# Reshaping a minibinder against a bacterial enamine/imine deaminase

The surface this binder covers centres on one helix of a bacterial enamine/imine deaminase, along with the loop that follows it and the edges of a neighbouring helix and strand. The 69-residue minibinder lays a four-stranded sheet across it. All structures and outcomes here are computed predictions, not laboratory measurements.

Target sequence: MKKVICSQKAPGAIGPYSQAIEANGMIFVSGQLPIDATTGQMAEGAEAQARQSLENIKHILGEAGLTMANIVKTTVFLQDMSLFADMNKVYATYFDGDFPARSAVAVKALPKDALVEIECIAVR

Starting binder: SFRNLNADDAQRYLERRMARRGLRLARRQALRYDYTGDPAYLFRFADRDGRIAAIAMADRKGIYINYLN

Backbone model:
């Protein structure tokens, strides 16, 4: 059985997807564009975008009573690999202890011309 | 440091900044970026209860600080 998880502190789902789904103690969080839910504005630059995407993930996990420490896998989508260092500097500061498994890849395009989008899988 | 990064200088700067918040260095970890191999240093700062309350990353371009509370 699956449960929908939704935080008002992260951008709402405006399409045929859920912000996050929990099943069998696993939480699957949709890719987080770097949009501030309170202003609707996208952060400028890869460093600020990585921060906002990770904050959105943190809010969504918080809705399920979890923290960033529950994350076991991340996928980082970058508009270009030249952005990797800016993203990674921020990313490293969101984990106390062992880092999750990770893929980081460059893509042809991201929605709304984002530089960074991050999804994750967490476990209770 | 490799190319202009000095971990001890970064640590001294961060310790001074964190002391004003009542935070003390709990751990320093040397890292390398997977993609470029460039060096970086991760610093974890704890509050008086031993809880990690700030994490910082220093590389040759500067320092990023995440305050966790």

Each round mutates the current lead, the best binder so far, and is judged against it.

## Round 1: N66->Y

Binder N66, on strand 4, touches target T93 and Y94 and hydrogen-bonds to the T93 backbone. Is the effect of N66->Y on affinity positive, negative or null?

Result: Negative, as predicted here. No reliable pose emerges. Tyrosine may be too long to preserve that hydrogen bond.

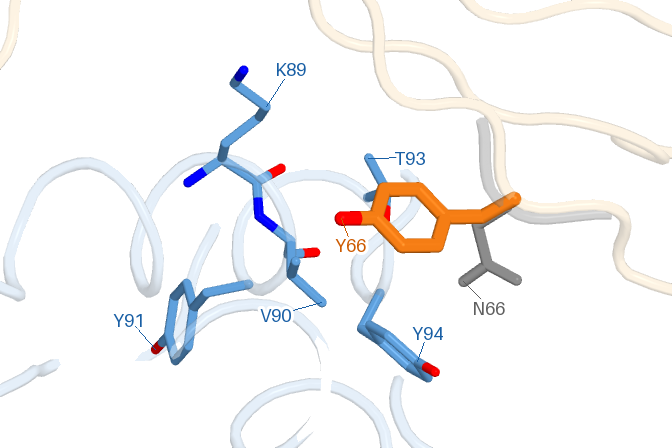
N66->Y, overlaid on the earlier pose near target T93 and Y94, with the old side chain gray, the new one orange and target residues blue. These views use one predicted model apiece and draw its polar contacts as dashes; the discussion ignores those that don't recur across predictions.

## Round 2: Y35->F, I52->F, D59->I

In the binder's loops, Y35 touches target M81 and F84, and I52 touches target D96. On strand 3, D59 forms a salt bridge with target K89. Do Y35->F, I52->F and D59->I together help or hurt?

Result: They hurt predicted binding, and the pose is uncertain. Removing the charge opposite K89 is a plausible cause, though the effects cannot be separated.

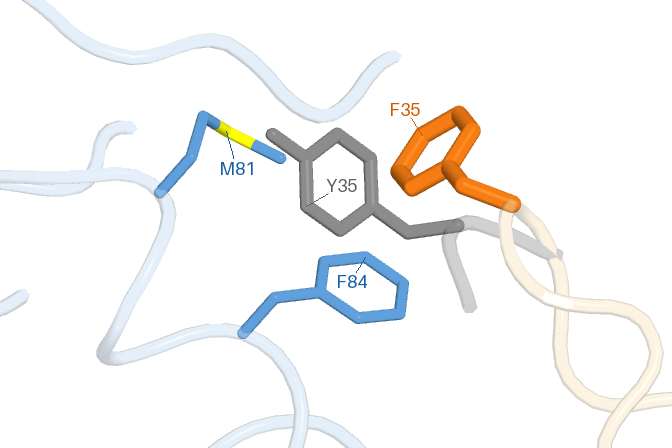
Y35->F beside target M81 and F84.

## Round 3: M57->A

Binder M57, on strand 3, rests against target K89 and A92. How does the M57->A variant bind compared with the current lead?

Result: It is predicted to bind more tightly and becomes the lead. Alanine keeps only the K89 contact. A small side chain probably lets the sheet settle more comfortably against the helix.

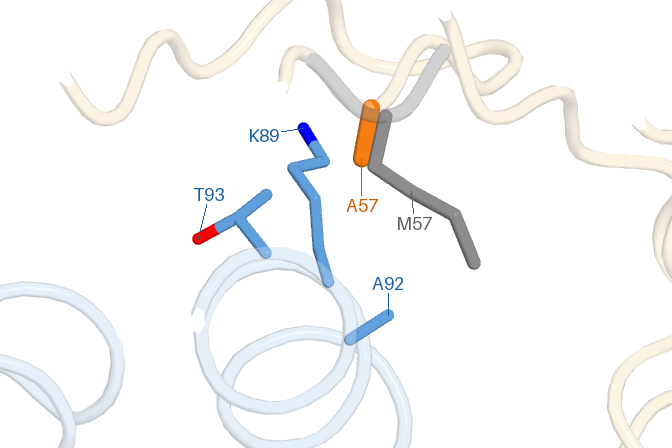
M57->A facing target K89, A92 and T93.

## Round 4: R3->K

Binder R3 sits in a loop with no lasting target contact. Which way does R3->K shift affinity?

Result: Neither way; predicted affinity is about the same, and the lead stays. Lysine keeps the charge and likewise has no steady partner on the target.

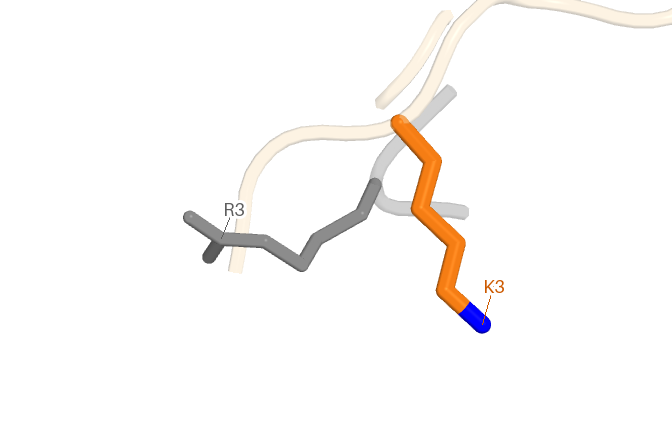
R3->K, with no target residue near enough to show.

## Round 5: D34->E, L68->K

Binder loop residue D34 paired with target R102 at the start but has no stable contact in the current lead. L68, also in a loop, grazes target K58 and T93. Would a colleague be right to expect poorer binding from D34->E with L68->K?

Result: No, predicted binding is stronger, and both mutations carry forward. E34 meets target F84 and forms a salt bridge with R102, while K68 hydrogen-bonds to the T93 backbone. Glutamate's extra reach may matter, but either change could supply the gain.

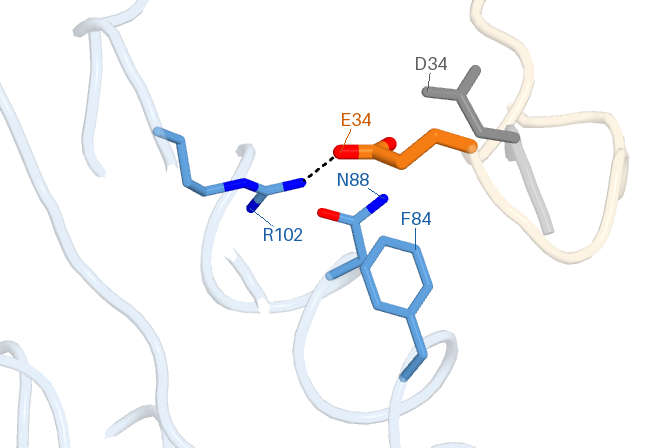
D34->E near target F84, N88 and R102.

## Round 6: Y64->L

Binder Y64, on strand 4, lies across target K89, V90 and T93. Say we introduce Y64->L: gain, loss or no real change?

Result: A large predicted loss, with no dependable pose. Leucine probably cannot cover this stretch of helix as the broad aromatic ring does.

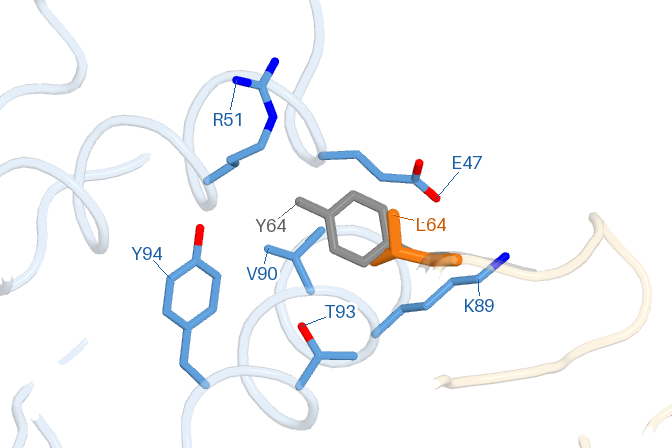
Y64->L beside target K89, V90 and T93.

## Round 7: L42->V

Binder L42, on strand 2, contacts target A92. Is the effect of L42->V positive, negative or null?

Result: Null in the prediction, so leucine stays. Valine only brushes A92, while binder L31 picks up target F99, perhaps compensating.

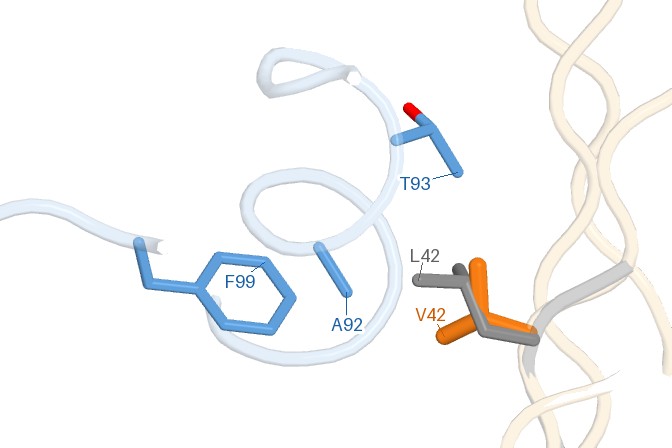
L42->V near target A92, T93 and F99.

## Round 8: Y33->D, Y67->P

Binder Y33, on strand 1, covers target F84, A85 and N88; loop residue Y67 has no regular target partner. Does combining Y33->D and Y67->P help or hurt?

Result: It hurts modelled binding. D33 retains only F84, and P67 touches target R51. Salt bridges from binder E34 to target R102 and binder R44 to target D96 disappear, which may explain the decline.

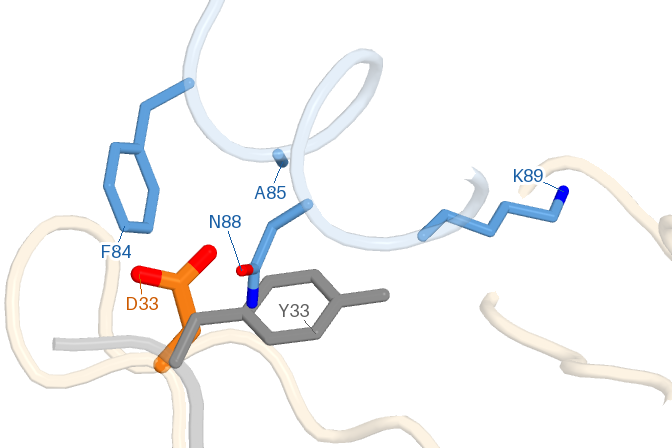
Y33->D beside target F84, A85 and N88.

## Round 9: E15->D, I55->R

Binder E15, in the helix, makes no persistent target contact. I55, on strand 3, touches target T93 and D96. How does binding compare after E15->D and I55->R?

Result: It is predicted to be weaker. Yet R55 keeps T93 and forms a salt bridge with D96, and new contacts appear elsewhere, so the interface does not explain the loss. Aspartate's poor fit in helices might contribute.

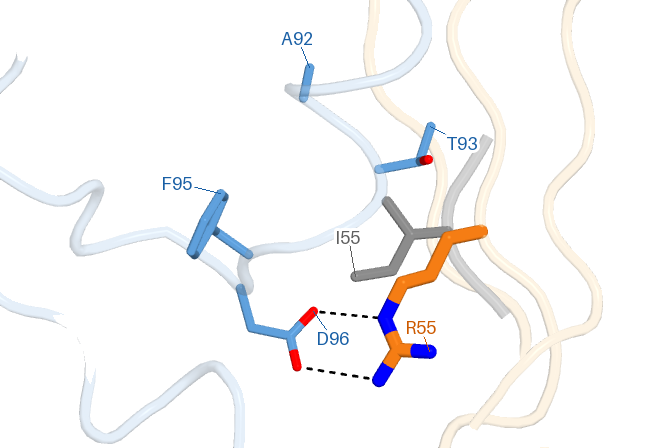
I55->R near target T93 and D96.

## Round 10: Y33->D, A40->L, I55->R

Binder Y33 still covers target F84, A85 and N88, and I55 meets target T93 and D96. A40, on strand 2, has no steady contact. Which way do Y33->D, A40->L and I55->R move affinity?

Result: Upward; predicted affinity rises, and all three are kept. D33 touches F84 and A85, and both it and binder E34 hydrogen-bond to N88. L40 reaches target K89, while R55 pairs with D96.

Two of these mutations appeared in losing combinations, so it is tempting to credit leucine lying along the lysine's hydrocarbon stem. However, their earlier companions are also absent, and nothing isolates A40->L.

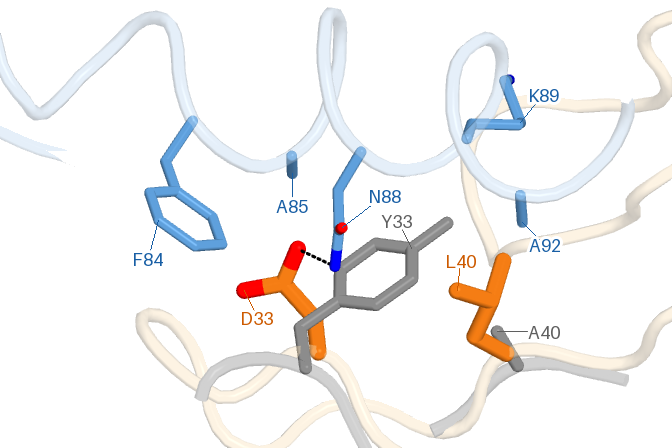
Y33->D and A40->L with target F84, A85, N88 and K89.

## Round 11: A57->W, I63->N

Binder A57 contacts target K89, which I63 on strand 4 only skims. Suppose we make A57->W and I63->N: gain, loss or no real change?

Result: A large computed loss, without a trustworthy pose. Tryptophan likely overfills the space beside the helix, though asparagine could also weaken strand 4.

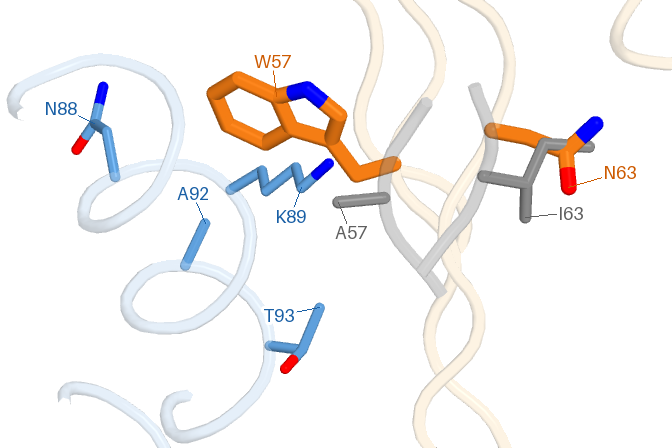
A57->W and I63->N near target K89 and A92.

## Round 12: R55->L, A57->L, D59->A

Along binder strand 3, R55 touches target T93 and pairs with D96, A57 touches target K89, and D59 pairs with that lysine. Is the effect of R55->L, A57->L and D59->A positive, negative or null?

Result: Strongly negative for predicted affinity. Both salt bridges go. L57 reaches target A92, but binder L40 and L42 lose their contacts with the helix, suggesting that the added bulk props the sheet away.

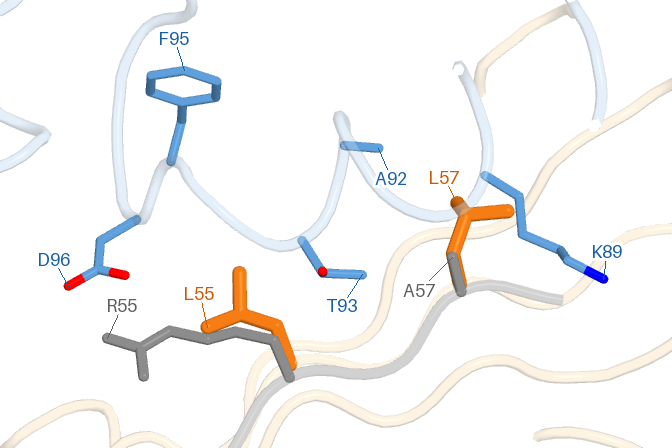
R55->L and A57->L facing target K89, A92, T93 and D96.

## Round 13: L42->V, I63->L

Binder L42 now touches target A92, T93 and F99, while I63 grazes target K89. Do L42->V and I63->L help or hurt?

Result: They help predicted binding, giving a new lead. V42 and L63 make only glancing contacts, and a hydrogen bond to the target's D96 backbone now comes from binder R27 instead of R44. These contacts offer no clear explanation, and L42->V alone was neutral in an earlier lead.

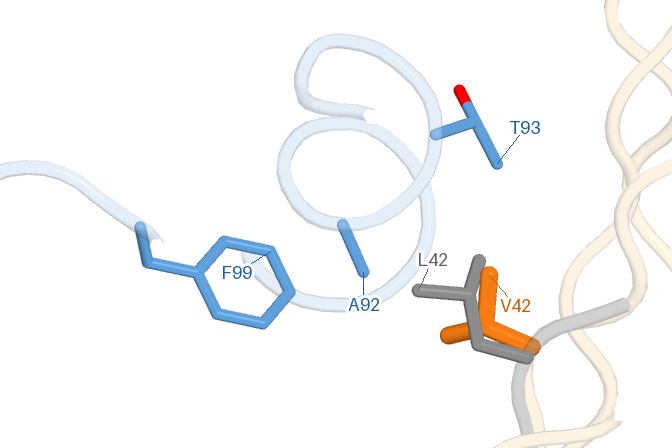
L42->V beside target A92, T93 and F99.

## Round 14: V42->L, R55->V, A57->L

Binder V42 brushes target A92, R55 engages target T93 and D96, and A57 meets target K89. How does a variant with V42->L, R55->V and A57->L compare?

Result: It is predicted to bind far more weakly. The new residues touch A92, T93 and K89, respectively, but D96 loses its salt bridges to binder positions 44 and 55. Binder L40 again leaves K89. Lost charge pairing and crowding at 57 are both plausible causes.

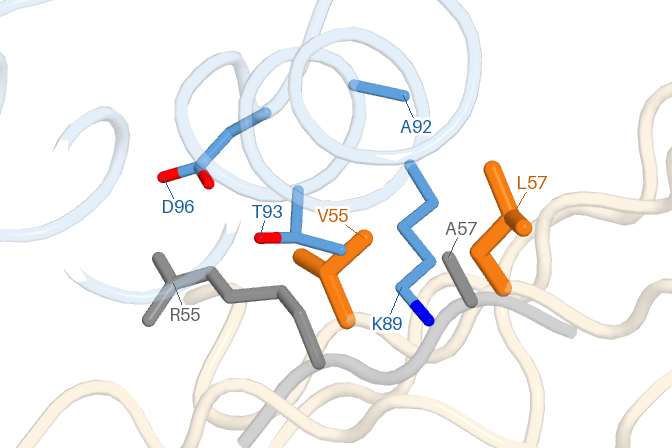
R55->V and A57->L near target K89, T93 and D96.

## Round 15: T36->I, A57->Y

Binder loop residue T36 just reaches target A85, and A57 sits against target K89. Where do T36->I and A57->Y send affinity?

Result: Sharply downward, by prediction. I36 has no stable contact, and Y57 touches target K89 and A92. Binder D33 and E34 lose their hydrogen bonds to target N88, possibly because the ring displaces the sheet.

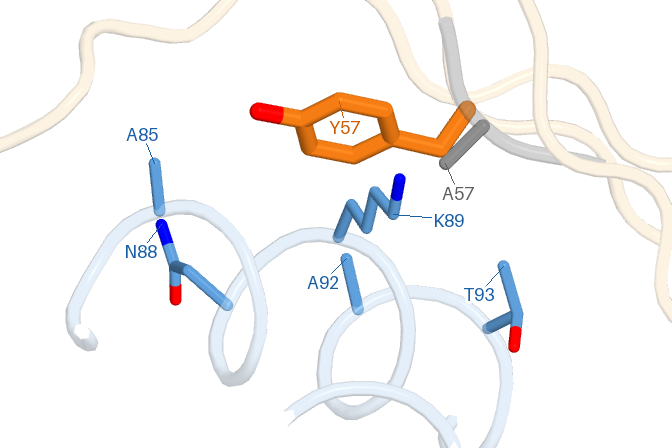
A57->Y with target N88, K89 and A92.

## Round 16: E34->D, L40->A

Binder E34 engages target F84, N88 and R102, while L40 leans on target K89. Is a colleague right that E34->D with L40->A should bind more poorly?

Result: Yes, predicted binding is far poorer. Neither shortened residue holds a target contact, and binder D33 loses its hydrogen bond to N88. Reach appears to matter at one or both positions.

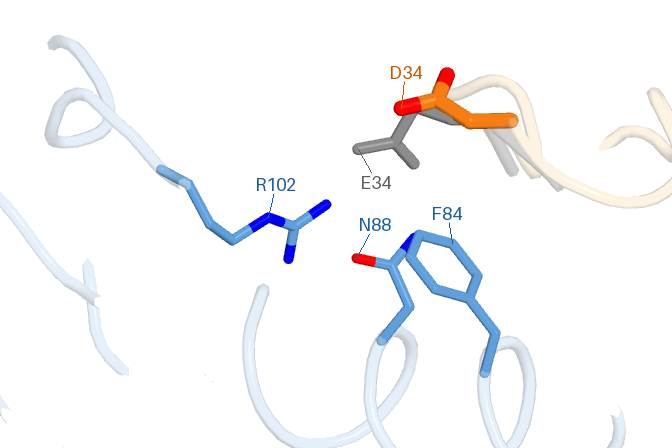
E34->D near target F84, N88 and R102.

## The final design

The best design is the round 13 lead, predicted to bind far better than the start and modelled with a confident interface. It carries Y33->D, D34->E, A40->L, L42->V, I55->R, M57->A, I63->L and L68->K.

Final binder: SFRNLNADDAQRYLERRMARRGLRLARRQALRDEYTGDPLYVFRFADRDGRIAARAAADRKGLYINYKN

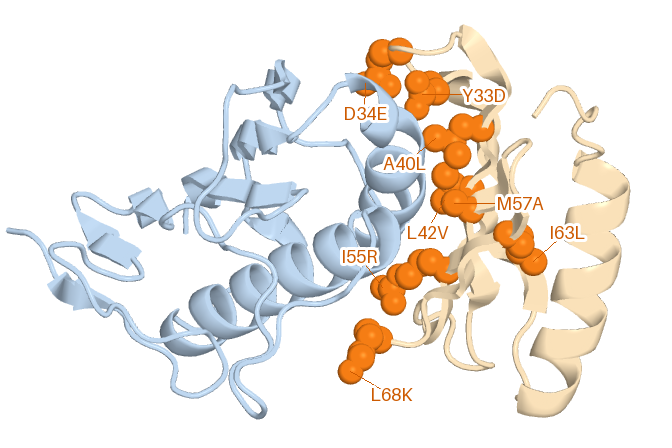
The final complex, with the target pale blue, the binder pale orange and side chains that differ from the start as orange spheres.

## What this target wants

The predictions favor a sheet that fits closely over the target helix. Single mutations give the clearest evidence: small alanine at binder position 57, aromatic Y64 across target K89, V90 and T93, and compact, hydrogen-bonding N66 beside target T93.

Combined mutations suggest matching the surrounding charges, with binder E34 reaching target R102, D59 opposite target K89, and R44 and R55 around target D96. The favored design also offers D33 to target N88 and hydrophobic L40 to target K89. Binder position 42 accepts leucine or valine.

The predictions argue against bulk at binder positions 57 and 66, trading the ring at 64 for leucine, shortening 34 and 40 together, and combinations that strip the charges from 55 or 59.